# Side-chain changes in a minibinder against Spt5

The target was Spt5, a transcription elongation factor, from Thermoprotei; the sequence used may represent only one domain. The site lay along a β-strand and the loops beside it, and the binder was a 67-residue miniprotein.

Target sequence: MESSSESGGTGTKRVRALPKYVILRTTAGQEVNVALMLEASSQALKSKGIYSIIVPPEIKGYIIIETEGLHIVHRVARDIKHVKGKAMGSLRPDEVERLIKVKPPIEELRPGDIVEIISGPFKGLKASVISVDTQKNLVTLNILEASFKMEATIPADNVRLYKRR

Starting binder: GFADLDPRTATAADVRRAARELEPSVPPEEVEIEVEELPPVNGRRRFLVRFFRRGETVEARLEFPAQ

This is the structural model for those sequences.
């Protein structure tokens, strides 16, 4: 898109805003249908500013939309069935990456495994798995690169297997 | 970071400040941090640190070295 967004007015926004990732709630099981209807509505309205629509592989009832603004999503989604409320939130790109990455199921993690923490305050650190709680989708870790004893309980989605054994 | 804390004198507020430094680029309003001092183990002070963000909680138990 060239700088045509600055035409005519006295608007103070001439810098292209970074895209936002927003969440739109849907009826569980209708995520793909809503995504298709959003795409069709955007084309029918000749709307600009929706760059991608993401259906996370393991999360029901939500879709993620890469857009220039919430107001654009609200307009495009106005008459679409199975949309549950207003678009909300503003996700950072790293948060979206975690939601859409294929991650090993929690049952692939075993005590003694070495994992890398890929999100949160301990991101980038290595840890050994102490225990796994499959009901709560949590893993308890011994942080290996700390200068003192530190155990953390974090969502299993925030780690990836680094070394089995 | 936590390694800079004095095991004998660090307060929960000191621990909270160190915990916030783990993600210095995250705005303060996006992460709430709670710290609670726990009963010691073998004379070693311990703290429970919880990080709350957008429907996600990370919990860490820190055990300081013995002096």
């Amino acid at each position: 898109m060239e700088s045509s967004s600055e035409s005519g007015g006295t608007g103070t926004k001439r810098v292209r805003a970074l895209p936002k990732y927003v969440i739109l709630r849907t009826t569980a099981g209708q995520e793909v249908n809503v995504a298709l209807m959003l795409e069709a509505s955007s084309q029918a309205l000749k709307s600009k500013g929706i760059y991608s629509i993401i259906v996370p592989p393991e999360i029901k009832g939500y879709i993620i939309i890469e857009t220039e603004g919430l107001h654009i999503v609200h307009r495009v989604a106005r008459d679409i069935k199975h949309v549950k409320g207003k678009a909300m939130g503003s996700l950072r790109p790293d948060e979206v990456e975690r939601l859409i990455k294929v991650k090993p199921p929690i049952e692939e993690l075993r005590p003694g495994d070495i994992v890398e923490i890929i999100s949160g305050p301990f991101k980038g650190l290595k840890a050994s798995v102490i225990s796994v709680d499959t009901q709560k989708n949590l893993v308890t870790l011994n942080i290996l690169e700390a200068s003192f004893k530190m155990e953390a309980t974090i969502p299993a989605d925030n780690v990836r297997l680094y070394k089995r054994r | 970071g936590f390694a800079d804390l004095d095991p004998r004198t660090a307060t929960a507020a000191d621990v909270r400040r160190a915990a916030r430094e783990l993600e210095p680029s995250v705005p303060p309003e996006e992460v709430e941090i709670e710290v609670e001092e726990l009963p010691p183990v073998n004379g070693r002070r311990r703290f429970l640190v919880r990080f709350f963000r957008r429907g996600e909680t990370v919990e860490a138990r820190l055990e300081f070295p013995a002096q």

Nothing was measured in a laboratory: the structures were predicted, and each effect was judged from the computed interface. Every round modified the parent sequence, meaning the best design up to that point.

## Round 1: F2L

Binder Phe2, a loop residue resting against target Phe148 and Met150, became leucine. The variant underperformed severely in silico and was discarded. No reliable complex emerged, suggesting that this parent depended on the aromatic ring.

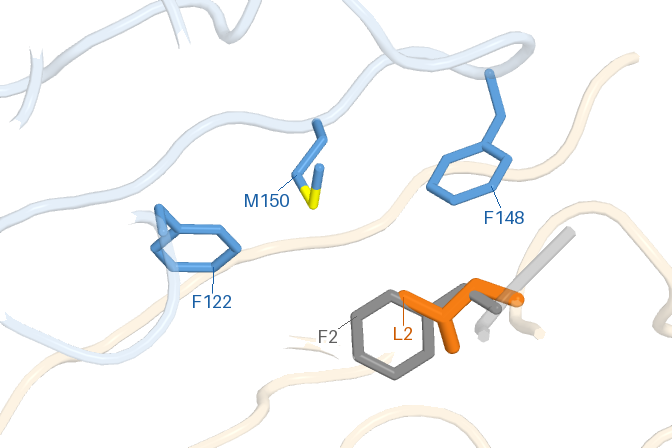
F2L near target Phe122, Phe148 and Met150, with the old side chain gray, the new one orange and target residues blue. Throughout, dashed lines are the polar contacts of just the one model drawn; the text counts only contacts that most of the models share.

## Round 2: E23Y

Tyrosine replaced binder Glu23, which lay in a loop against target Gly120 and Pro121. The change was predicted to be highly damaging and was dropped. The binder's placement became uncertain, perhaps through loss of the negative charge.

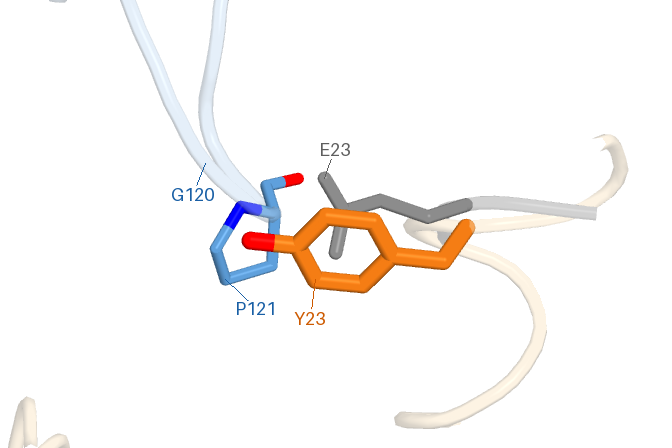
E23Y, overlaid on the parent's pose, beside target Gly120 and Pro121.

## Round 3: E56R+R61K

In the binder's third strand, Glu56 touched target Pro155 and hydrogen-bonded to Asn158, while binder Arg61 paired with the backbone of target Glu151. Changing them to arginine and lysine, respectively, was predicted to be advantageous, and both changes entered the parent sequence.

Arg56 still touched Pro155 and formed a salt bridge with target Asp157 in place of the Asn158 bond; Lys61 preserved the backbone pairing. The new charge pair plausibly explained the gain, although neither change was tested alone.

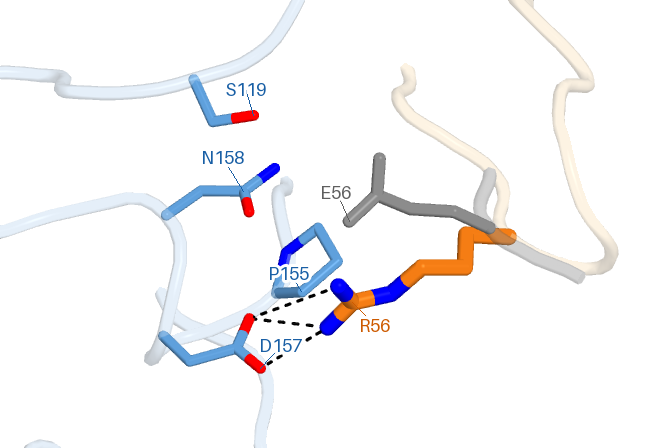
E56R with target Pro155, Asp157 and Asn158.

## Round 4: F2L

Leucine was tried at binder Phe2 in the new parent, where the ring contacted target Phe122, Phe148 and Met150. The variant greatly underperformed in silico and was set aside. It had no dependable docking, possibly because leucine covered too little of this hydrophobic patch in that background.

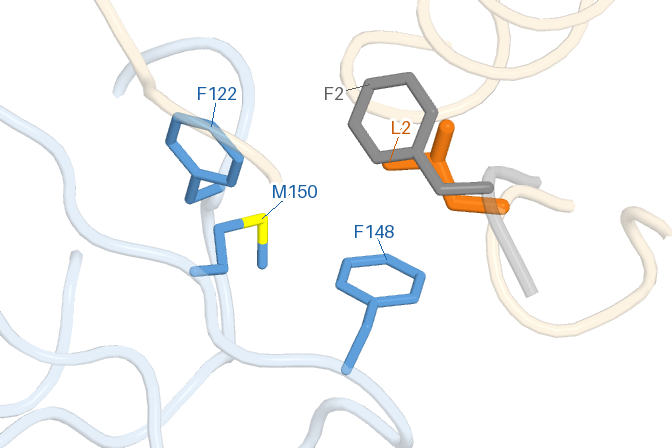
F2L beside target Phe122, Phe148 and Met150.

## Round 5: E23G

Glycine removed the side chain with which binder Glu23 met target Gly120 and Pro121. Predicted to be severely damaging, the change was rejected. The complex was poorly defined, as with tyrosine, which hinted that glutamate's chemistry mattered beyond its size.

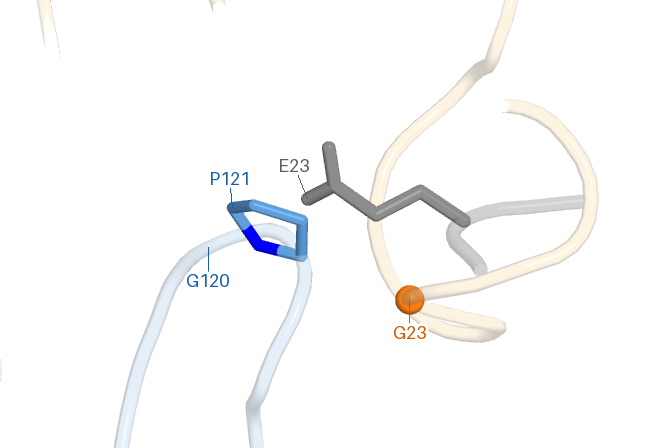
E23G, placed on the parent's pose, near target Gly120 and Pro121.

## Round 6: A3I

Binder Ala3, a loop residue that only grazed target Ser147 and Phe148, became isoleucine. The parent outperformed this variant by far in silico and was retained. No convincing arrangement was found; a branched side chain may have crowded the loop.

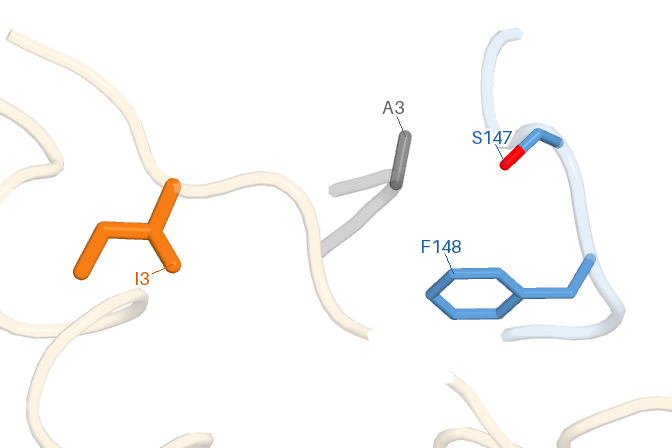
A3I, overlaid on the parent's pose, beside target Ser147 and Phe148.

## Round 7: L62F+F64L

Two binder residues exchanged identities: strand residue Leu62, against target Phe148 and Met150, and loop residue Phe64, against Phe148. The swap was predicted to be very damaging and was not kept. Docking became unreliable, perhaps because this patch required particular shapes as well as hydrophobicity, though either change could have been responsible.

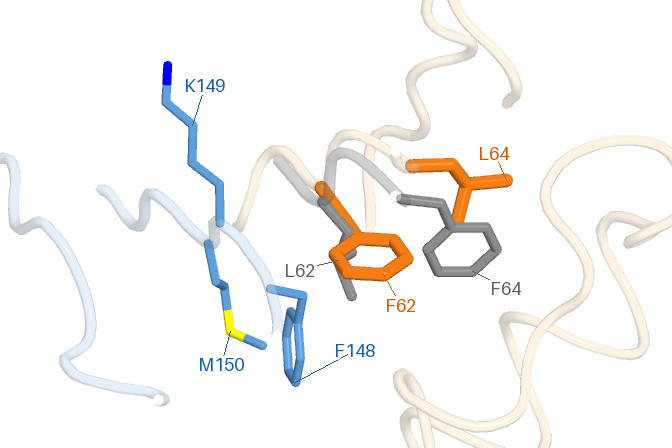
L62F+F64L with target Phe148, Lys149 and Met150.

## Round 8: A60V+F64L

Binder Ala60, on the third strand against target Phe122, became valine, while binder Phe64, against target Phe148, became leucine. This pair also underperformed badly in silico and was abandoned, yielding no trustworthy complex. Losing the Phe64 ring could explain both this result and the preceding one, but crowding by valine remained possible.

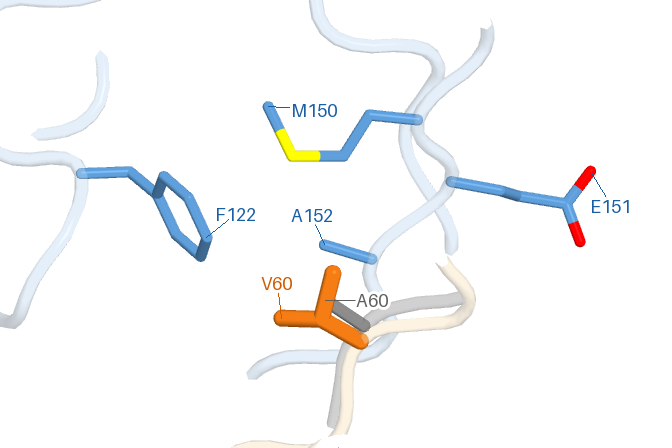
A60V near target Phe122, Met150 and Ala152.

## Round 9: F2Y

Tyrosine added a hydroxyl to binder Phe2, which sat among target Phe122, Phe148 and Met150. The predicted damage was large, so phenylalanine stayed. The binder could not be placed reliably, and a polar group may have suited these nonpolar neighbors poorly.

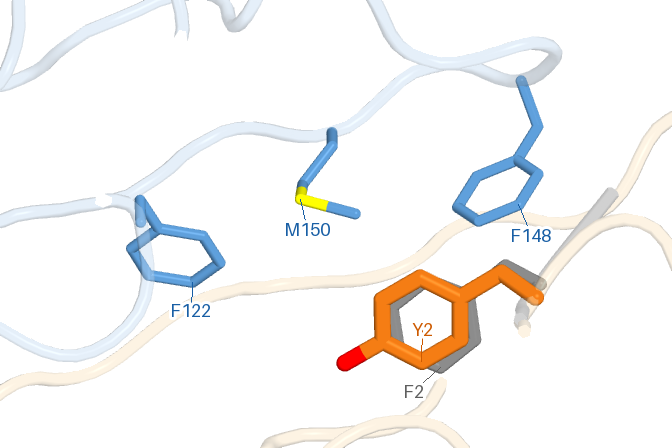
F2Y with target Phe122, Phe148 and Met150.

## Round 10: E23M+R56V

Methionine replaced binder Glu23, beside target Gly120 and Pro121, and valine replaced binder Arg56, which engaged target Pro155 and Asp157. The variant underperformed heavily in silico and went no further. Its docking was unresolved. Valine could not form the salt bridge, but losing Glu23 might alone have sufficed.

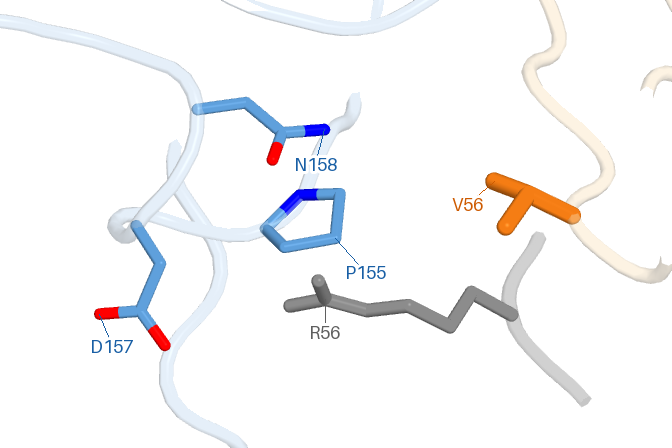
R56V near target Pro155, Asp157 and Asn158.

## Round 11: E59H

Binder Glu59, a strand residue sharing a backbone hydrogen bond with target Thr153, became histidine. This was predicted to be strongly damaging, and the parent stood. No credible complex remained, a result the backbone contact did not explain.

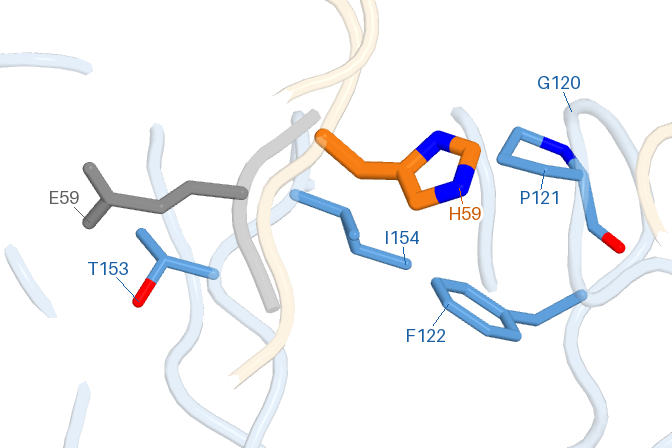
E59H, laid onto the parent's pose, near target Phe122, Thr153 and Ile154.

## Round 12: V58W

Tryptophan replaced binder Val58, which contacted target Pro121, Phe122 and Ile154 from the third strand. The variant outperformed its parent in silico and became the new parent sequence.

Trp58 lay against target Gly120, Pro121, Ile154 and Pro155 and hydrogen-bonded to Asn158, although the Phe122 contact was lost. The indole probably suited this spot because its broad face could span loop and strand while its NH offered a hydrogen-bond donor.

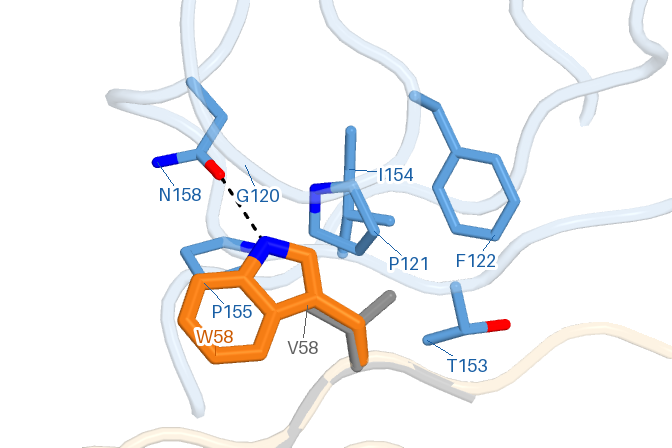
V58W, with the old binder laid onto the new pose, among target Pro121, Phe122, Ile154, Pro155 and Asn158.

## Round 13: L22A+K61M

Binder Leu22, in a loop against target Pro121 and Phe122, became alanine, and binder Lys61, backbone-paired with target Glu151, became methionine. Together they were predicted to be highly damaging, and neither was kept. The binding mode became uncertain, possibly reflecting lost hydrophobic bulk, lost positive charge near Glu151, or both.

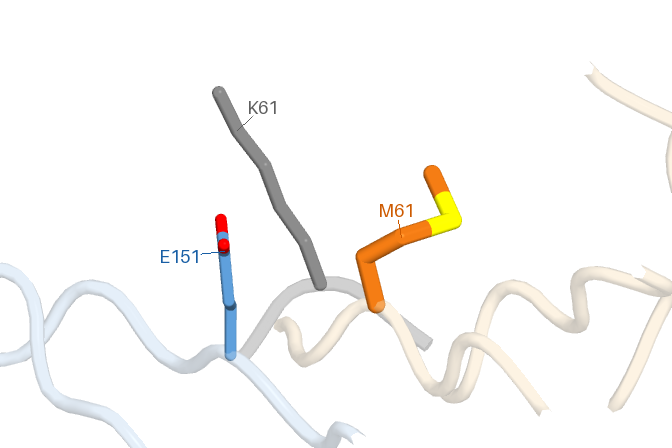
K61M beside target Glu151.

## Round 14: P65L

Leucine replaced binder Pro65, a loop residue in marginal contact with target Phe148. The variant underperformed in silico and was dropped. Leu65 reached target Ser147, Phe148 and Lys149, and binder Ala60 gained target Ala152. However, binder Leu62 lost target Met150 and binder Phe64 lost Phe148, so the new contacts apparently displaced more valuable ones.

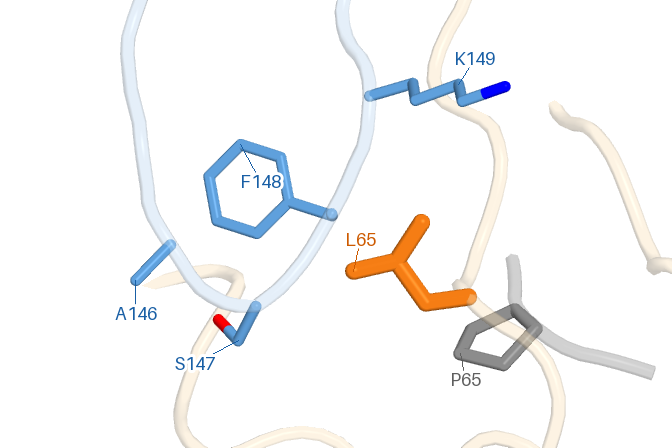
P65L with target Ser147, Phe148 and Lys149.

## Round 15: E23V+F52Q

Binder Glu23, against target Gly120 and Pro121, became valine; binder Phe52, a second-strand residue without persistent target contact, became glutamine. The combination was predicted to be damaging and was rejected. Val23 kept only Pro121, Gln52 made no lasting contact, and binder Ala60 gained target Ala152. Losing glutamate was a plausible cause, though Gln52 might have affected the fold.

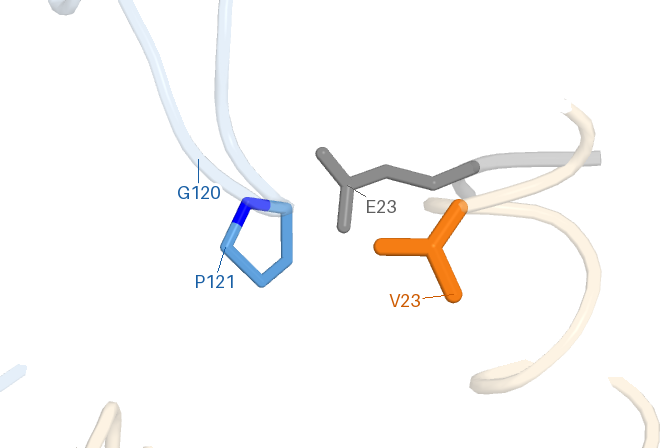
E23V beside target Gly120 and Pro121.

## Round 16: E23R

Arginine reversed the charge of binder Glu23, next to target Gly120 and Pro121. The variant underperformed by a wide margin in silico, leaving the parent unchanged. Arg23 touched only Pro121, which binder Leu22 lost, while binder Ala60 gained target Ala152. Nearby target Lys123 might favor an acidic residue here, although no salt bridge was seen.

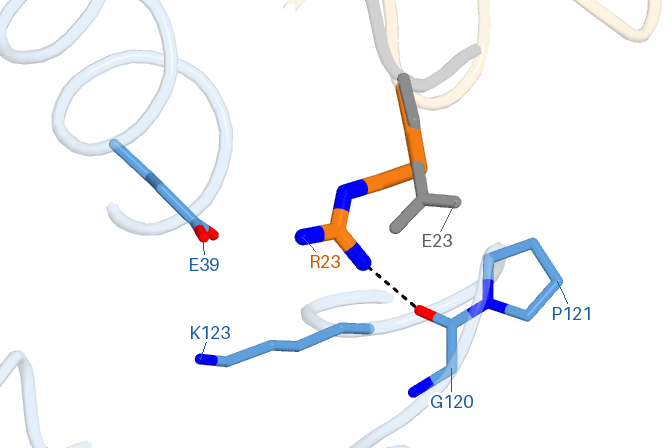
E23R, with the old binder laid onto the new pose, near target Gly120, Pro121 and Lys123.

## Round 17: F2L

Binder Phe2, now touching target Phe148 and Met150, was again changed to leucine. This time the change was predicted to be advantageous, and it was kept.

Leu2 retained Met150, binder Pro7 gained target Phe148, and binder Trp58 gained target Phe122. Binder Leu22 and Glu23 lost target Phe122 and Gly120, respectively. Only V58W separated this parent from that of round 4, so tryptophan probably anchored the binder well enough for its loop to repack around a smaller residue.

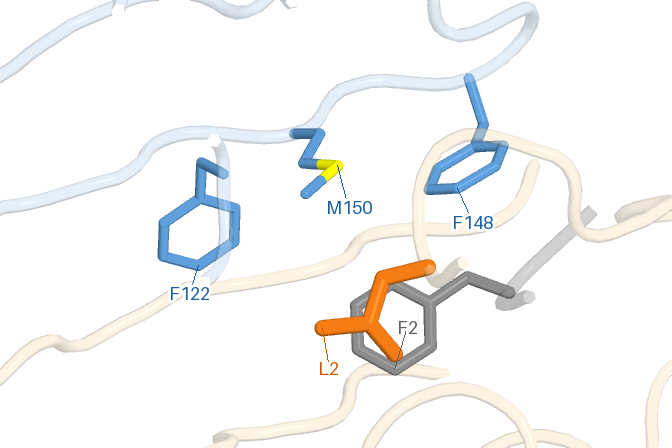
F2L with target Phe122, Phe148 and Met150.

## E56R+R61K+V58W+F2L

The best design combined these changes and far outperformed the starting binder in silico, with a confidently predicted interface.

Final binder: GLADLDPRTATAADVRRAARELEPSVPPEEVEIEVEELPPVNGRRRFLVRFFRRGRTWEAKLEFPAQ

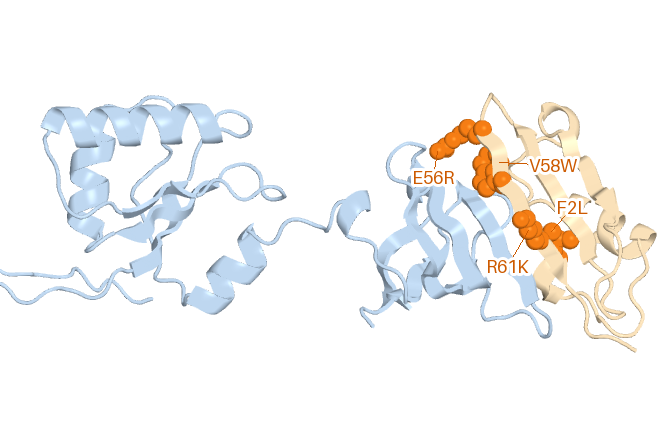
The final complex, with the target pale blue, the binder pale orange and side chains differing from the start as orange spheres.

The predictions favored a binder strand whose backbone at positions 59, 61 and 63 paired with target Thr153, Glu151 and Lys149. At one end, they favored tryptophan at binder position 58, covering target Pro121, Phe122, Ile154 and Pro155 and bonding to Asn158, and probably a positive side chain at 56 facing target Asp157. Binder Phe51 and the small Ala60 also covered Phe122.

At the other end, the preferred design surrounded target Phe148 and Met150 with nonpolar binder residues Leu2, Leu5, Pro7, Leu62 and Phe64, while binder Ala3 met target Leu125 and Ala146. Leucine was favored over phenylalanine at position 2 only once Trp58 was present.

The predictions argued against replacing binder Glu23, and against tyrosine at 2, isoleucine at 3, histidine at 59 and leucine at 65. More tentatively, because these residues were changed only in pairs, they favored keeping binder Leu22, Ala60, Leu62 and Phe64.